Mutating a nanobody against ZapA

The target was the cell division protein ZapA from Eikenella, possibly a single domain of it: MDSIDIFIDSYLDISFRAMTREGITDDDCDNLINSLSVVKGEYQDKDCIPKKLVNVFIDMLLYLWHCLEQQENIYNNIEQANKLKYLVNQLQYIASSMTAS

The starting nanobody, numbered sequentially along its chain, was: QVQLVESGGGLVQTGDSLRLSCAASGRTDGVDFMGWFRQAPGKERELVAAILISSGKLYYADFAKGRFTISRDNAKNMLYLRMSSLKPEDTAVYYCAALRFSSTSDFIGWEPYWGQGTQVTVSS

Predicted starting complex, target first:
């Protein structure tokens, strides 16, 4: 599997659990963050990004922020909300740094 | 359209085993997860187990770990849930589900397609 496929699988995994009462773990966050960092390393010197990665970037941060609001406002789980906030901030930083020229 | 048909439910006793089956047909392209959910009277529908289609990775709710096994036969488009050591609290309607991540102007999230459900009743 290439690095983008690994990242997308990790995102699907975590995005599914992020909407549940059980939520996500610190290992989930680290795995997703690390997988995107690997993609950044492969693409930082290139002028193009595959459409499948762009498709994820279009809604990823918005969706995870929605999960954060659900954890905080519906499930009243502040620990999960803070975990998702950290994840969103890290993913935004990495994605922004790799897509800026 | 995805069509899902569950079977294998019934009345069993505490400690028994039961296997649920789900036949999937129609449009299955774009489905990201397949899984089992359950709903007891007066309670919210809750995840039992799921499979990520792309990798085959398995997910179990805490109450299911060690007792239930989800599996999929790709050639037959069949999803199974083998339940063992059943308890009265496992009594519920069990639903097969196909989940697709959906992003539209009005909605971002998991879009479920449900079967009709199969009743599992565990007597004490």
């Amino acid at each position: 599997m290439d690095s983008i496929d690994i990242f997308i699988d990790s995102y699907l995994d975590i995005s599914f659990r992020a909407m549940t009462r059980e939520g996500i773990t610190d290992d989930d966050c680290d795995n997703l963050i690390n997988s995107l960092s690997v993609v950044k390393g492969e693409y930082q010197d290139k002028d193009c990004i595959p459409k499948k990665l762009v498709n994820v970037f279009i809604d990823m941060l918005l969706y995870l922020w929605h999960c954060l609001e659900q954890q905080e406002n519906i499930y009243n789980n502040i620990e999960q909300a803070n975990k998702l906030k950290y994840l969103v901030n890290q993913l935004q930083y990495i994605a922004s740094s790799m897509t800026a020229s | 359209q995805v069509q899902l048909v569950e079977s294998g439910g019934g009345l069993v006793q505490t400690g028994d085993s039961l296997r649920l089956s789900c036949a999937a047909s129609g449009r299955t392209d774009g489905v990201d997860f397949m899984g089992w959910f359950r709903q007891a009277p007066g309670k919210e529908r809750e995840l039992v187990a799921a499979i990520l289609i792309s990798s085959g990775k398995l997910y179990y709710a805490d109450f299911a770990k060690g007792r239930f096994t989800i599996s999929r036969d790709n050639a037959k488009n069949m999803l199974y849930l083998r339940m063992s050591s059943l308890k009265p609290e496992d009594t519920a309607v069990y639903y097969c589900a196909a989940l697709r991540f959906s992003s539209t102007s009005d909605f971002i999230g998991w879009e479920p397609y449900w079967g009709q459900g199969t009743q599992v009743t565990v007597s004490s």

All structures and effects on binding described here were inferred by computation, and none was observed in an experiment.

Step 1. K57Y replaced a lysine in the binder's CDR2 that lay against target Asp13 and formed a salt bridge with it, close to the like charge of target Arg17. In the prediction, K57Y appeared detrimental to binding. The variant could not be placed on the target with confidence. Tyrosine has no positive charge to offer Asp13, and losing that pairing probably cost more than was saved in repulsion from Arg17. The starting design remained the reference.

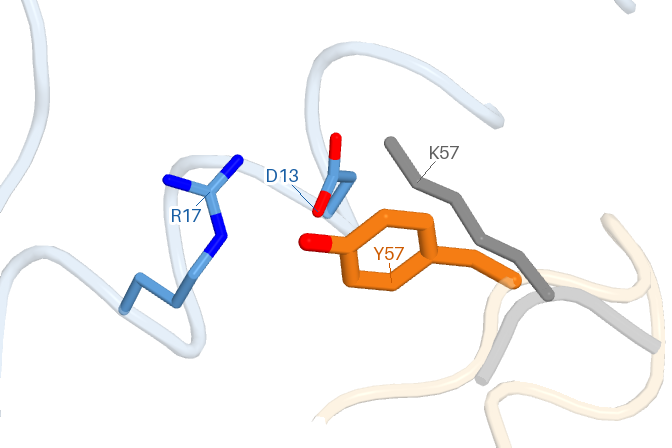
K57Y near target Asp13 and Arg17, with the variant overlaid on the earlier pose, the old side chain in gray, the new one in orange and target residues in blue. Each close-up shows one of several predicted models, with close polar atoms joined by dashes; the text goes by what most predictions agree on, which may be fewer bonds.

Step 2. L99V/S103Y/G109W/W110I changed four CDR3 residues. Leu99 had rested on target Phe16, Ser103 had hydrogen-bonded to target Asp59, and Gly109 had grazed target Tyr63. Trp110 had covered target Leu12, Phe16 and Met19 and hydrogen-bonded to Tyr63. After these mutations, the binder was predicted to lose affinity relative to the reference. No reliable binding mode emerged, and the set was dropped. Shrinking two hydrophobic residues while enlarging two small ones may have spoiled the loop's fit, but no single mutation could be blamed.

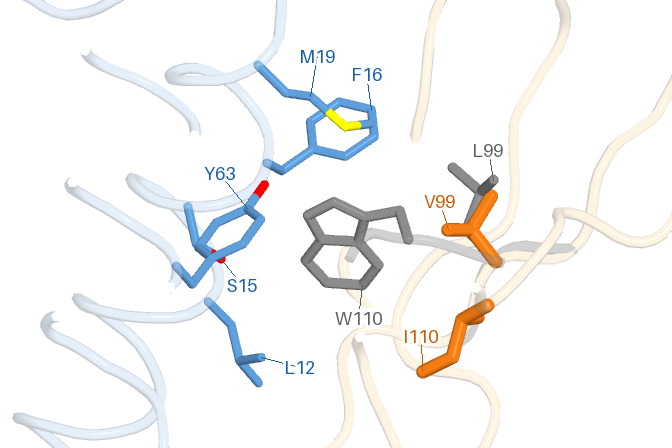
W110I and L99V, overlaid on the earlier pose, near target Leu12, Ser15, Phe16, Met19 and Tyr63.

Step 3. I108V trimmed a CDR3 side chain that touched target Leu62 and Tyr63. When it was introduced into the reference, predicted binding held steady. Valine kept the Tyr63 contact and met target Asp59 in place of Leu62, which suggested that either branched hydrophobic residue could serve against this stretch of helix. Ile108 was retained.

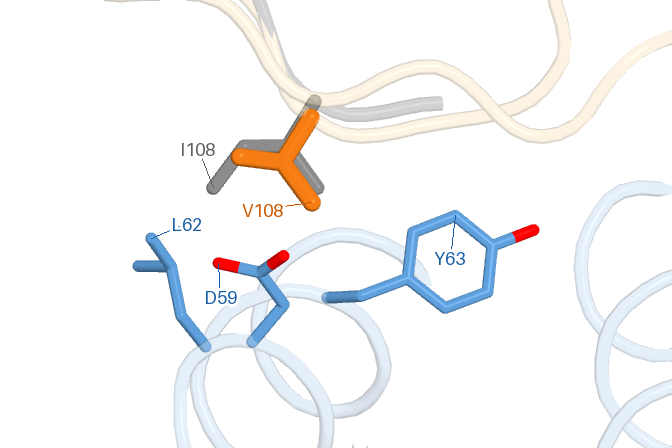
I108V beside target Asp59, Leu62 and Tyr63.

Step 4. D32W put a large aromatic ring in CDR1, where the aspartate had only brushed target Leu12. According to the prediction, the variant bound worse than the reference, and it was set aside. Its position on the target was uncertain. A nearby leucine was evidently not enough to make tryptophan useful, and the aspartate may have mattered to the loop in a way that its slight contact did not reveal.

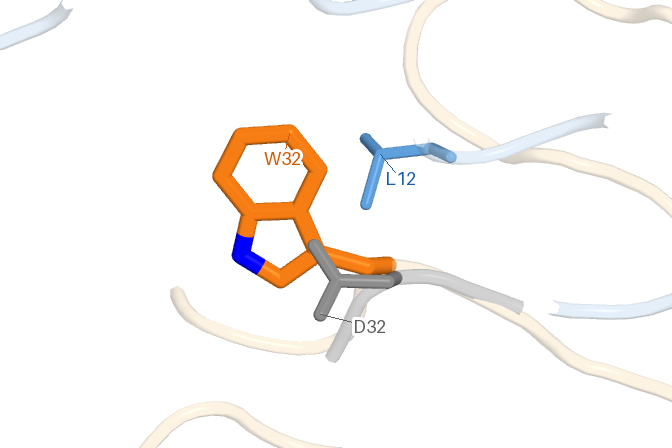
D32W, overlaid on the earlier pose, near target Leu12.

Step 5. G109Y added a side chain at a CDR3 position that had made only glancing contact with target Tyr63. The mutation appeared harmful to modelled binding. As with the step 2 variant, which had tryptophan here, no dependable complex was obtained. The loop may have needed glycine's small size or backbone freedom between Ile108 and Trp110, both of which contacted the target. The reference was unchanged.

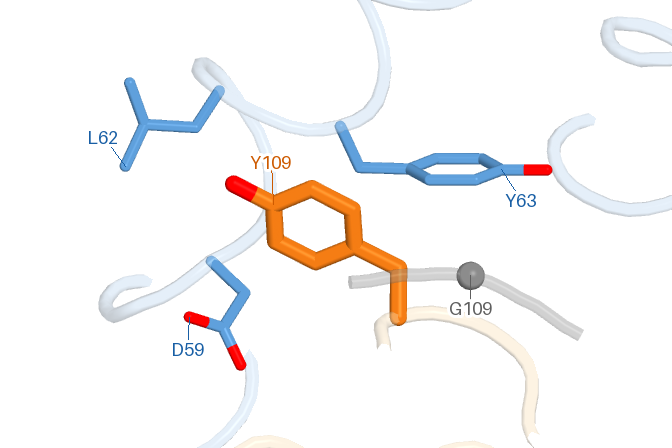
G109Y near target Asp59, Leu62 and Tyr63.

Step 6. A50R replaced a small CDR2 residue that sat against target Phe16. After A50R, the binder showed a large predicted gain in affinity over the reference. Arg50 formed a salt bridge with target Asp13 and a hydrogen bond to its backbone. Elsewhere, binder Phe37 reached Phe16, Ser55 bonded to target Asp9, and Tyr59 moved its hydrogen bond from Asp13 to target Glu22. Binder Phe33 left target Leu12, and Lys57 was no longer close to target Arg17. The likely source of the gain was a long, positive side chain that could reach an acidic residue on the helix, helped by the adjustments around it. This variant became the reference.

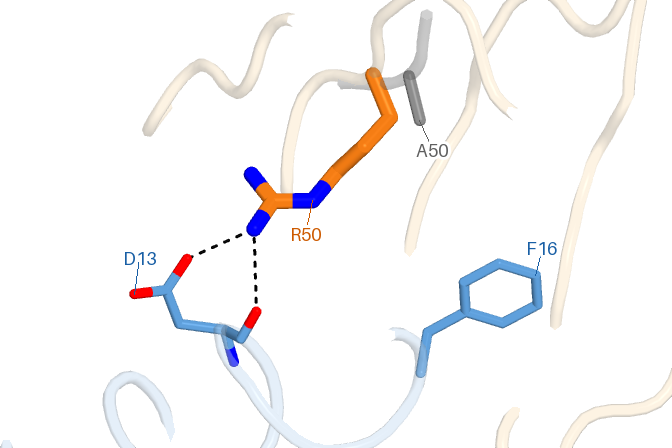
A50R with target Asp13 and Phe16.

Step 7. L52I swapped a CDR2 leucine, which lay on target Leu12 and Asp13, for its isomer. When it was introduced, predicted binding declined sharply, and Leu52 was kept. The model found no convincing placement for the variant. Since the two residues match in size and are similarly hydrophobic, shape was the probable cause: isoleucine branches next to the backbone, where there may have been little room.

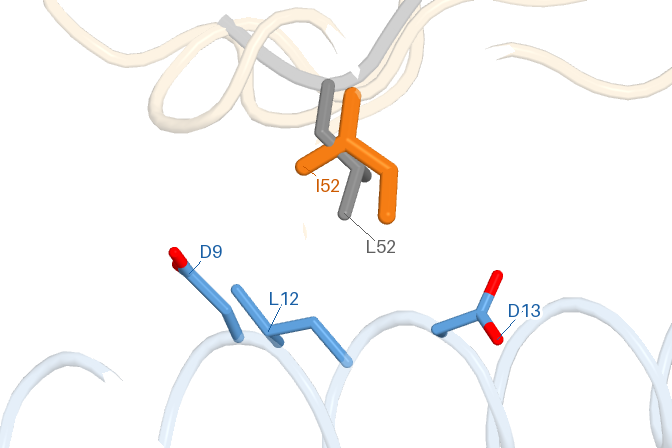
L52I near target Asp9, Leu12 and Asp13.

Step 8. K57R/Y59F/S103N/G109A made four conservative changes across CDR2 and CDR3. Lys57 had been paired with target Asp13, while Tyr59 had leaned on target Arg17 and hydrogen-bonded to Glu22. Ser103 had bonded to target Asp59, and Gly109 had skimmed target Tyr63. According to the prediction, this variant bound far worse than the reference. It had no trustworthy pose and was discarded. The set removed the tyrosine hydroxyl, reshaped two other polar partners of acidic residues and again replaced Gly109, any of which might have contributed.

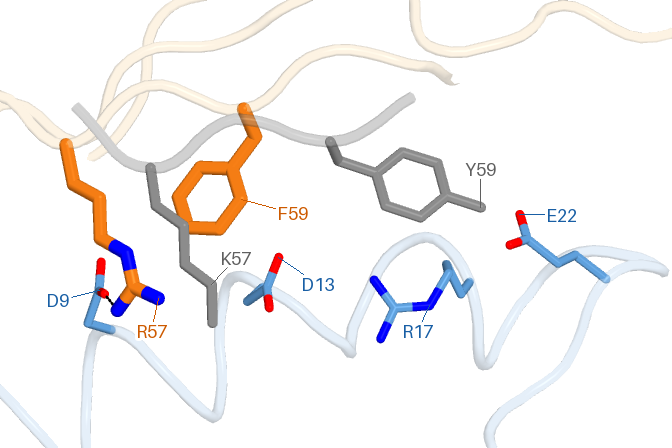
K57R and Y59F near target Asp9, Asp13, Arg17 and Glu22.

Step 9. F33L removed a CDR1 ring that touched target Phe16. It appeared inconsequential for predicted binding. Leu33 made no lasting contact with the target, while binder Phe101 picked up target Tyr11. Either the ring at position 33 contributed little or the new contact made up for it. The reference kept Phe33.

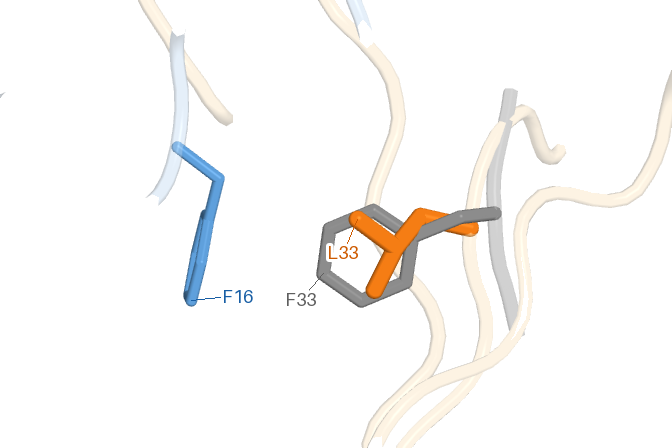
F33L near target Phe16.

Step 10. L52F returned to the CDR2 leucine over target Leu12 and Asp13. After this mutation, the binder was expected to have much lower affinity than the reference. Phe52 kept both contacts and added target Asp9, but binder Arg50 lost its bond to the Asp13 backbone, Lys57 no longer lay against Asp13, and framework Leu47 came off target Phe16. The rigid ring seemed to make room for itself at its neighbours' expense. Together with step 7, this suggested a site sensitive to side-chain shape, and the mutation was not kept.

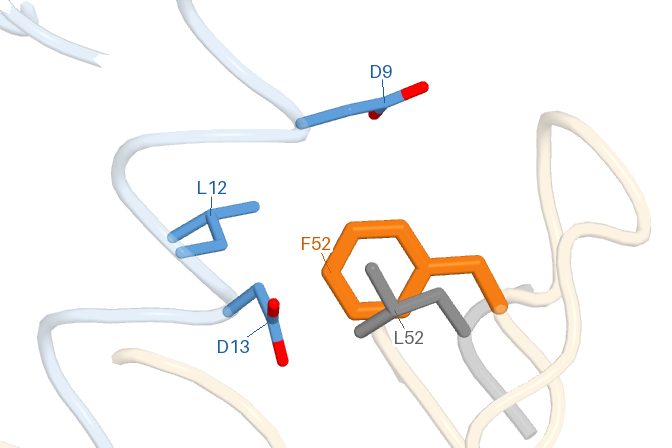
L52F with target Asp9, Leu12 and Asp13.

Step 11. R50D reversed the charge of the CDR2 residue that held target Asp13 through a salt bridge and a backbone hydrogen bond. When it was introduced, computed binding declined. Asp50 had no stable contact with the target, and binder Ser55 lost its bond to target Asp9, although Leu52 now touched that residue. A short, negative side chain could not pair with Asp13, which supported the reading of step 6. Arg50 stayed.

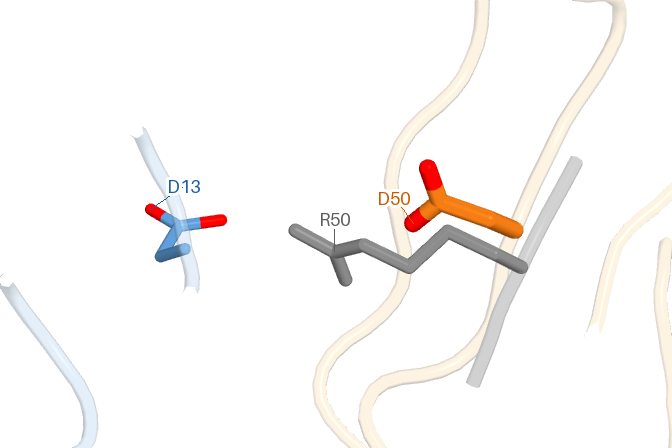
R50D near target Asp13.

Step 12. L52M/F101W/S105P/W110F changed one residue in CDR2 and three in CDR3. Leu52 had contacted target Leu12 and Asp13, Phe101 had rested on target Tyr63, and Ser105 had no consistent partner. Trp110 had covered target Leu12, Ser15 and Phe16, with a hydrogen bond to Ser15. According to the prediction, the variant bound better than the reference, and all four mutations were carried forward. Met52 lay on target Asp9 and Leu12. Trp101 spanned target Tyr11, Leu12 and Tyr63 and hydrogen-bonded to Asp59. Phe110 gave up the Ser15 bond but added target Met19, while Pro105 stayed clear of the target. Binder Phe33 regained Leu12, Leu47 moved from Phe16 to target Glu22, and Phe37 left Phe16. Arg50 settled against Phe16 and lost its backbone bond to Asp13. Wider hydrophobic coverage may have helped, and flexible, unbranched methionine may have fitted where isoleucine and phenylalanine had not, but the individual effects were not separated.

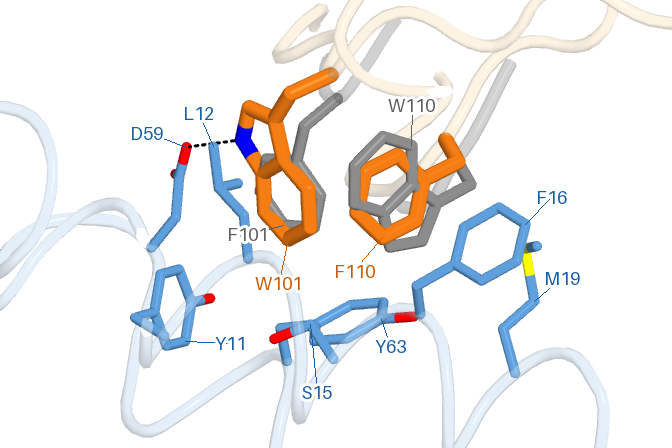
W110F and F101W among target Tyr11, Leu12, Ser15, Phe16, Met19, Asp59 and Tyr63.

Step 13. D32A shortened the CDR1 aspartate at the edge of target Leu12. The mutation appeared unfavorable for predicted binding and was dropped. Alanine brushed Leu12 just as lightly, but binder Leu99 and Phe110 both lost target Met19, and Leu47 lost target Glu22. With both a larger and a smaller replacement faring worse, Asp32 seemed to act indirectly, perhaps by supporting the arrangement of the loops. Its own contact did not explain the result.

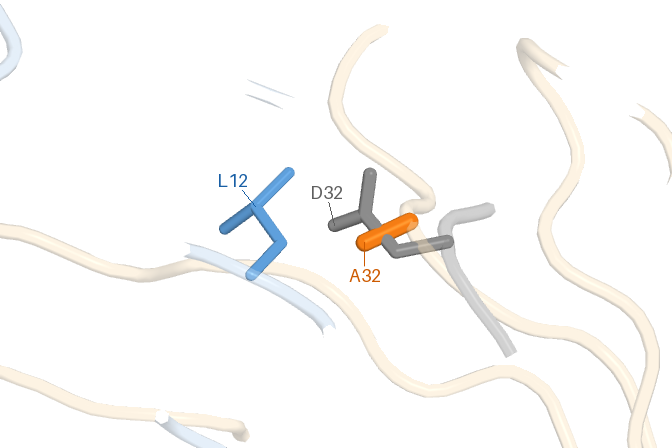
D32A near target Leu12.

Step 14. L99F enlarged a CDR3 residue lying on target Phe16 and Met19. After L99F, the binder showed a large gain in computed affinity over the reference. Phe99 touched the same two residues, so new partners did not account for the difference. A broad ring probably filled the space against the aromatic and sulfur-containing side chains more completely than leucine had. The variant became the new reference.

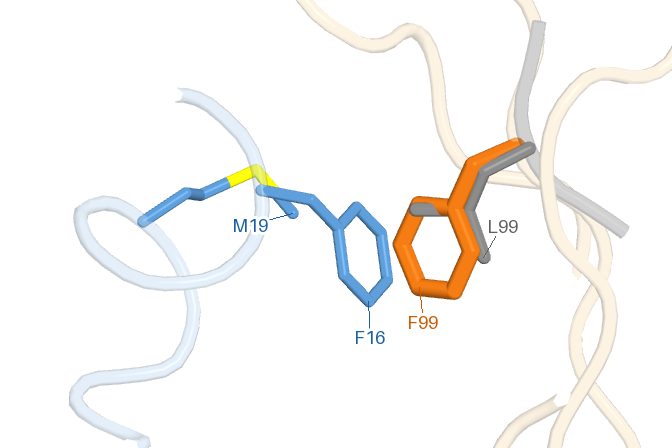
L99F with target Phe16 and Met19.

Step 15. Y59R replaced the CDR2 tyrosine that now rested against Glu22, in a loop of the target. When it was introduced, predicted binding stayed level. Arg59 formed a salt bridge with Glu22 but also lay against the positively charged target Arg17. Attraction and repulsion may have roughly cancelled, and Tyr59 was retained.

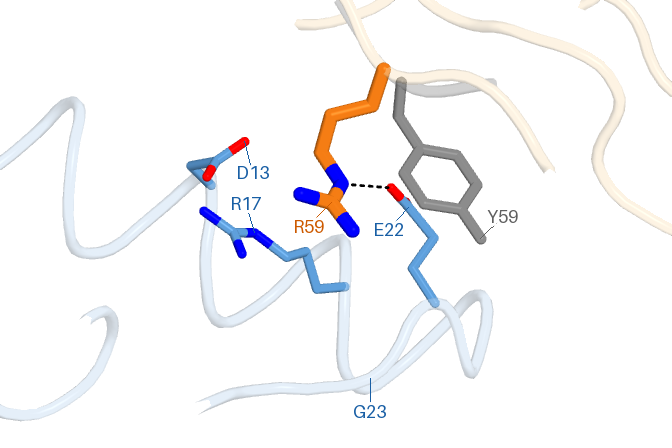
Y59R near target Asp13, Arg17, Glu22 and Gly23.

Step 16. F33V shrank the CDR1 residue that contacted target Leu12 and Phe16. According to the prediction, the variant bound no differently from the reference. Valine kept only Phe16, while binder Asp32 and Met52 closed in on Leu12. Met52 left target Asp9, and the hydrogen bond to Asp9 passed from binder Ser54 to Ser55. As in step 9, neighbouring residues seemed able to compensate for a smaller hydrophobic side chain. The reference was unchanged.

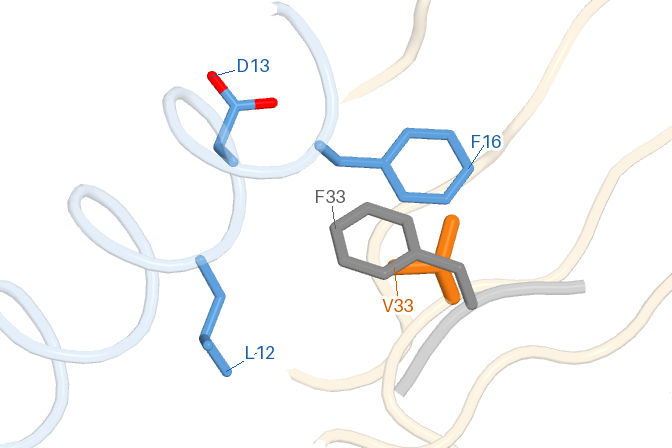
F33V near target Leu12, Asp13 and Phe16.

Step 17. F33H/R50A/W101F/F110W put histidine in CDR1 and restored three starting residues. Phe33 had touched target Leu12 and Phe16. Arg50 had formed salt bridges with target Asp13 and Glu22 while lying on Phe16, near Arg17. Trp101 had covered target Tyr11, Leu12 and Tyr63, and Phe110 had covered Leu12, Ser15, Phe16 and Met19. The combination appeared strongly detrimental to predicted binding and was not adopted. His33 kept both contacts, Ala50 kept only Phe16, and Phe101 lost Tyr11. Trp110 added Tyr63 and hydrogen bonds to Ser15, and binder Tyr59 gained contacts with Asp13 and Phe16, including a hydrogen bond to Asp13. These additions evidently did not compensate. Losing the Arg50 salt bridges was a plausible cause given steps 6 and 11, although the other mutations may have shared in it.

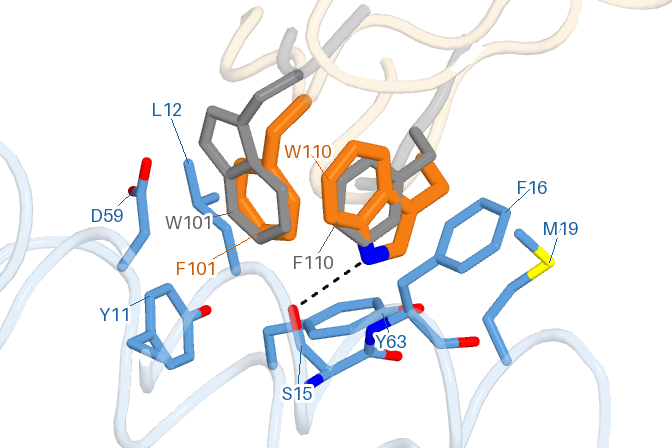
F110W and W101F among target Tyr11, Leu12, Ser15, Phe16, Met19, Asp59 and Tyr63.

The best design was the reference from step 14, carrying A50R/L52M/L99F/F101W/S105P/W110F. It had a confidently modelled interface and was predicted to bind far better than the starting nanobody. Its sequence was: QVQLVESGGGLVQTGDSLRLSCAASGRTDGVDFMGWFRQAPGKERELVARIMISSGKLYYADFAKGRFTISRDNAKNMLYLRMSSLKPEDTAVYYCAAFRWSSTPDFIGFEPYWGQGTQVTVSS

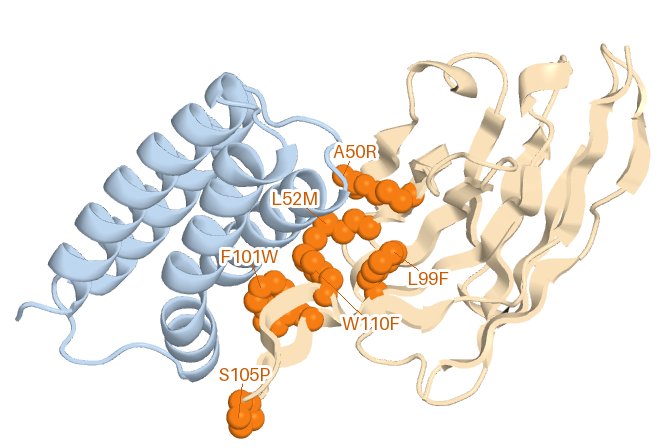
The whole final complex, with the target in pale blue, the binder in pale orange and the side chains that differ from the start as orange spheres.

Overall, the predictions favored aromatic CDR3 side chains over the target's hydrophobic helical surface. Phe99 on target Phe16 and Met19 had the clearest support. Phe110 on Leu12, Ser15, Phe16 and Met19, and Trp101 on Tyr11, Leu12 and Tyr63, were favored only as part of a group. For the target's acidic residues, the predictions favored positive or hydrogen-bonding partners: above all Arg50, bridging Asp13 and Glu22, along with Lys57 at Asp13. Binder Ser54 and Ser103 supplied hydrogen bonds to target Asp9 and Asp59.

Binder position 52 accommodated leucine or, within a group of mutations, methionine. Positions 33 and 108 tolerated smaller hydrophobic residues, and arginine at 59, beside target Arg17, brought no net benefit. The predictions argued against isoleucine or phenylalanine at 52, a negative charge at 50, tyrosine in place of Lys57, and replacing Asp32 or Gly109, even though those last two hardly touched the target.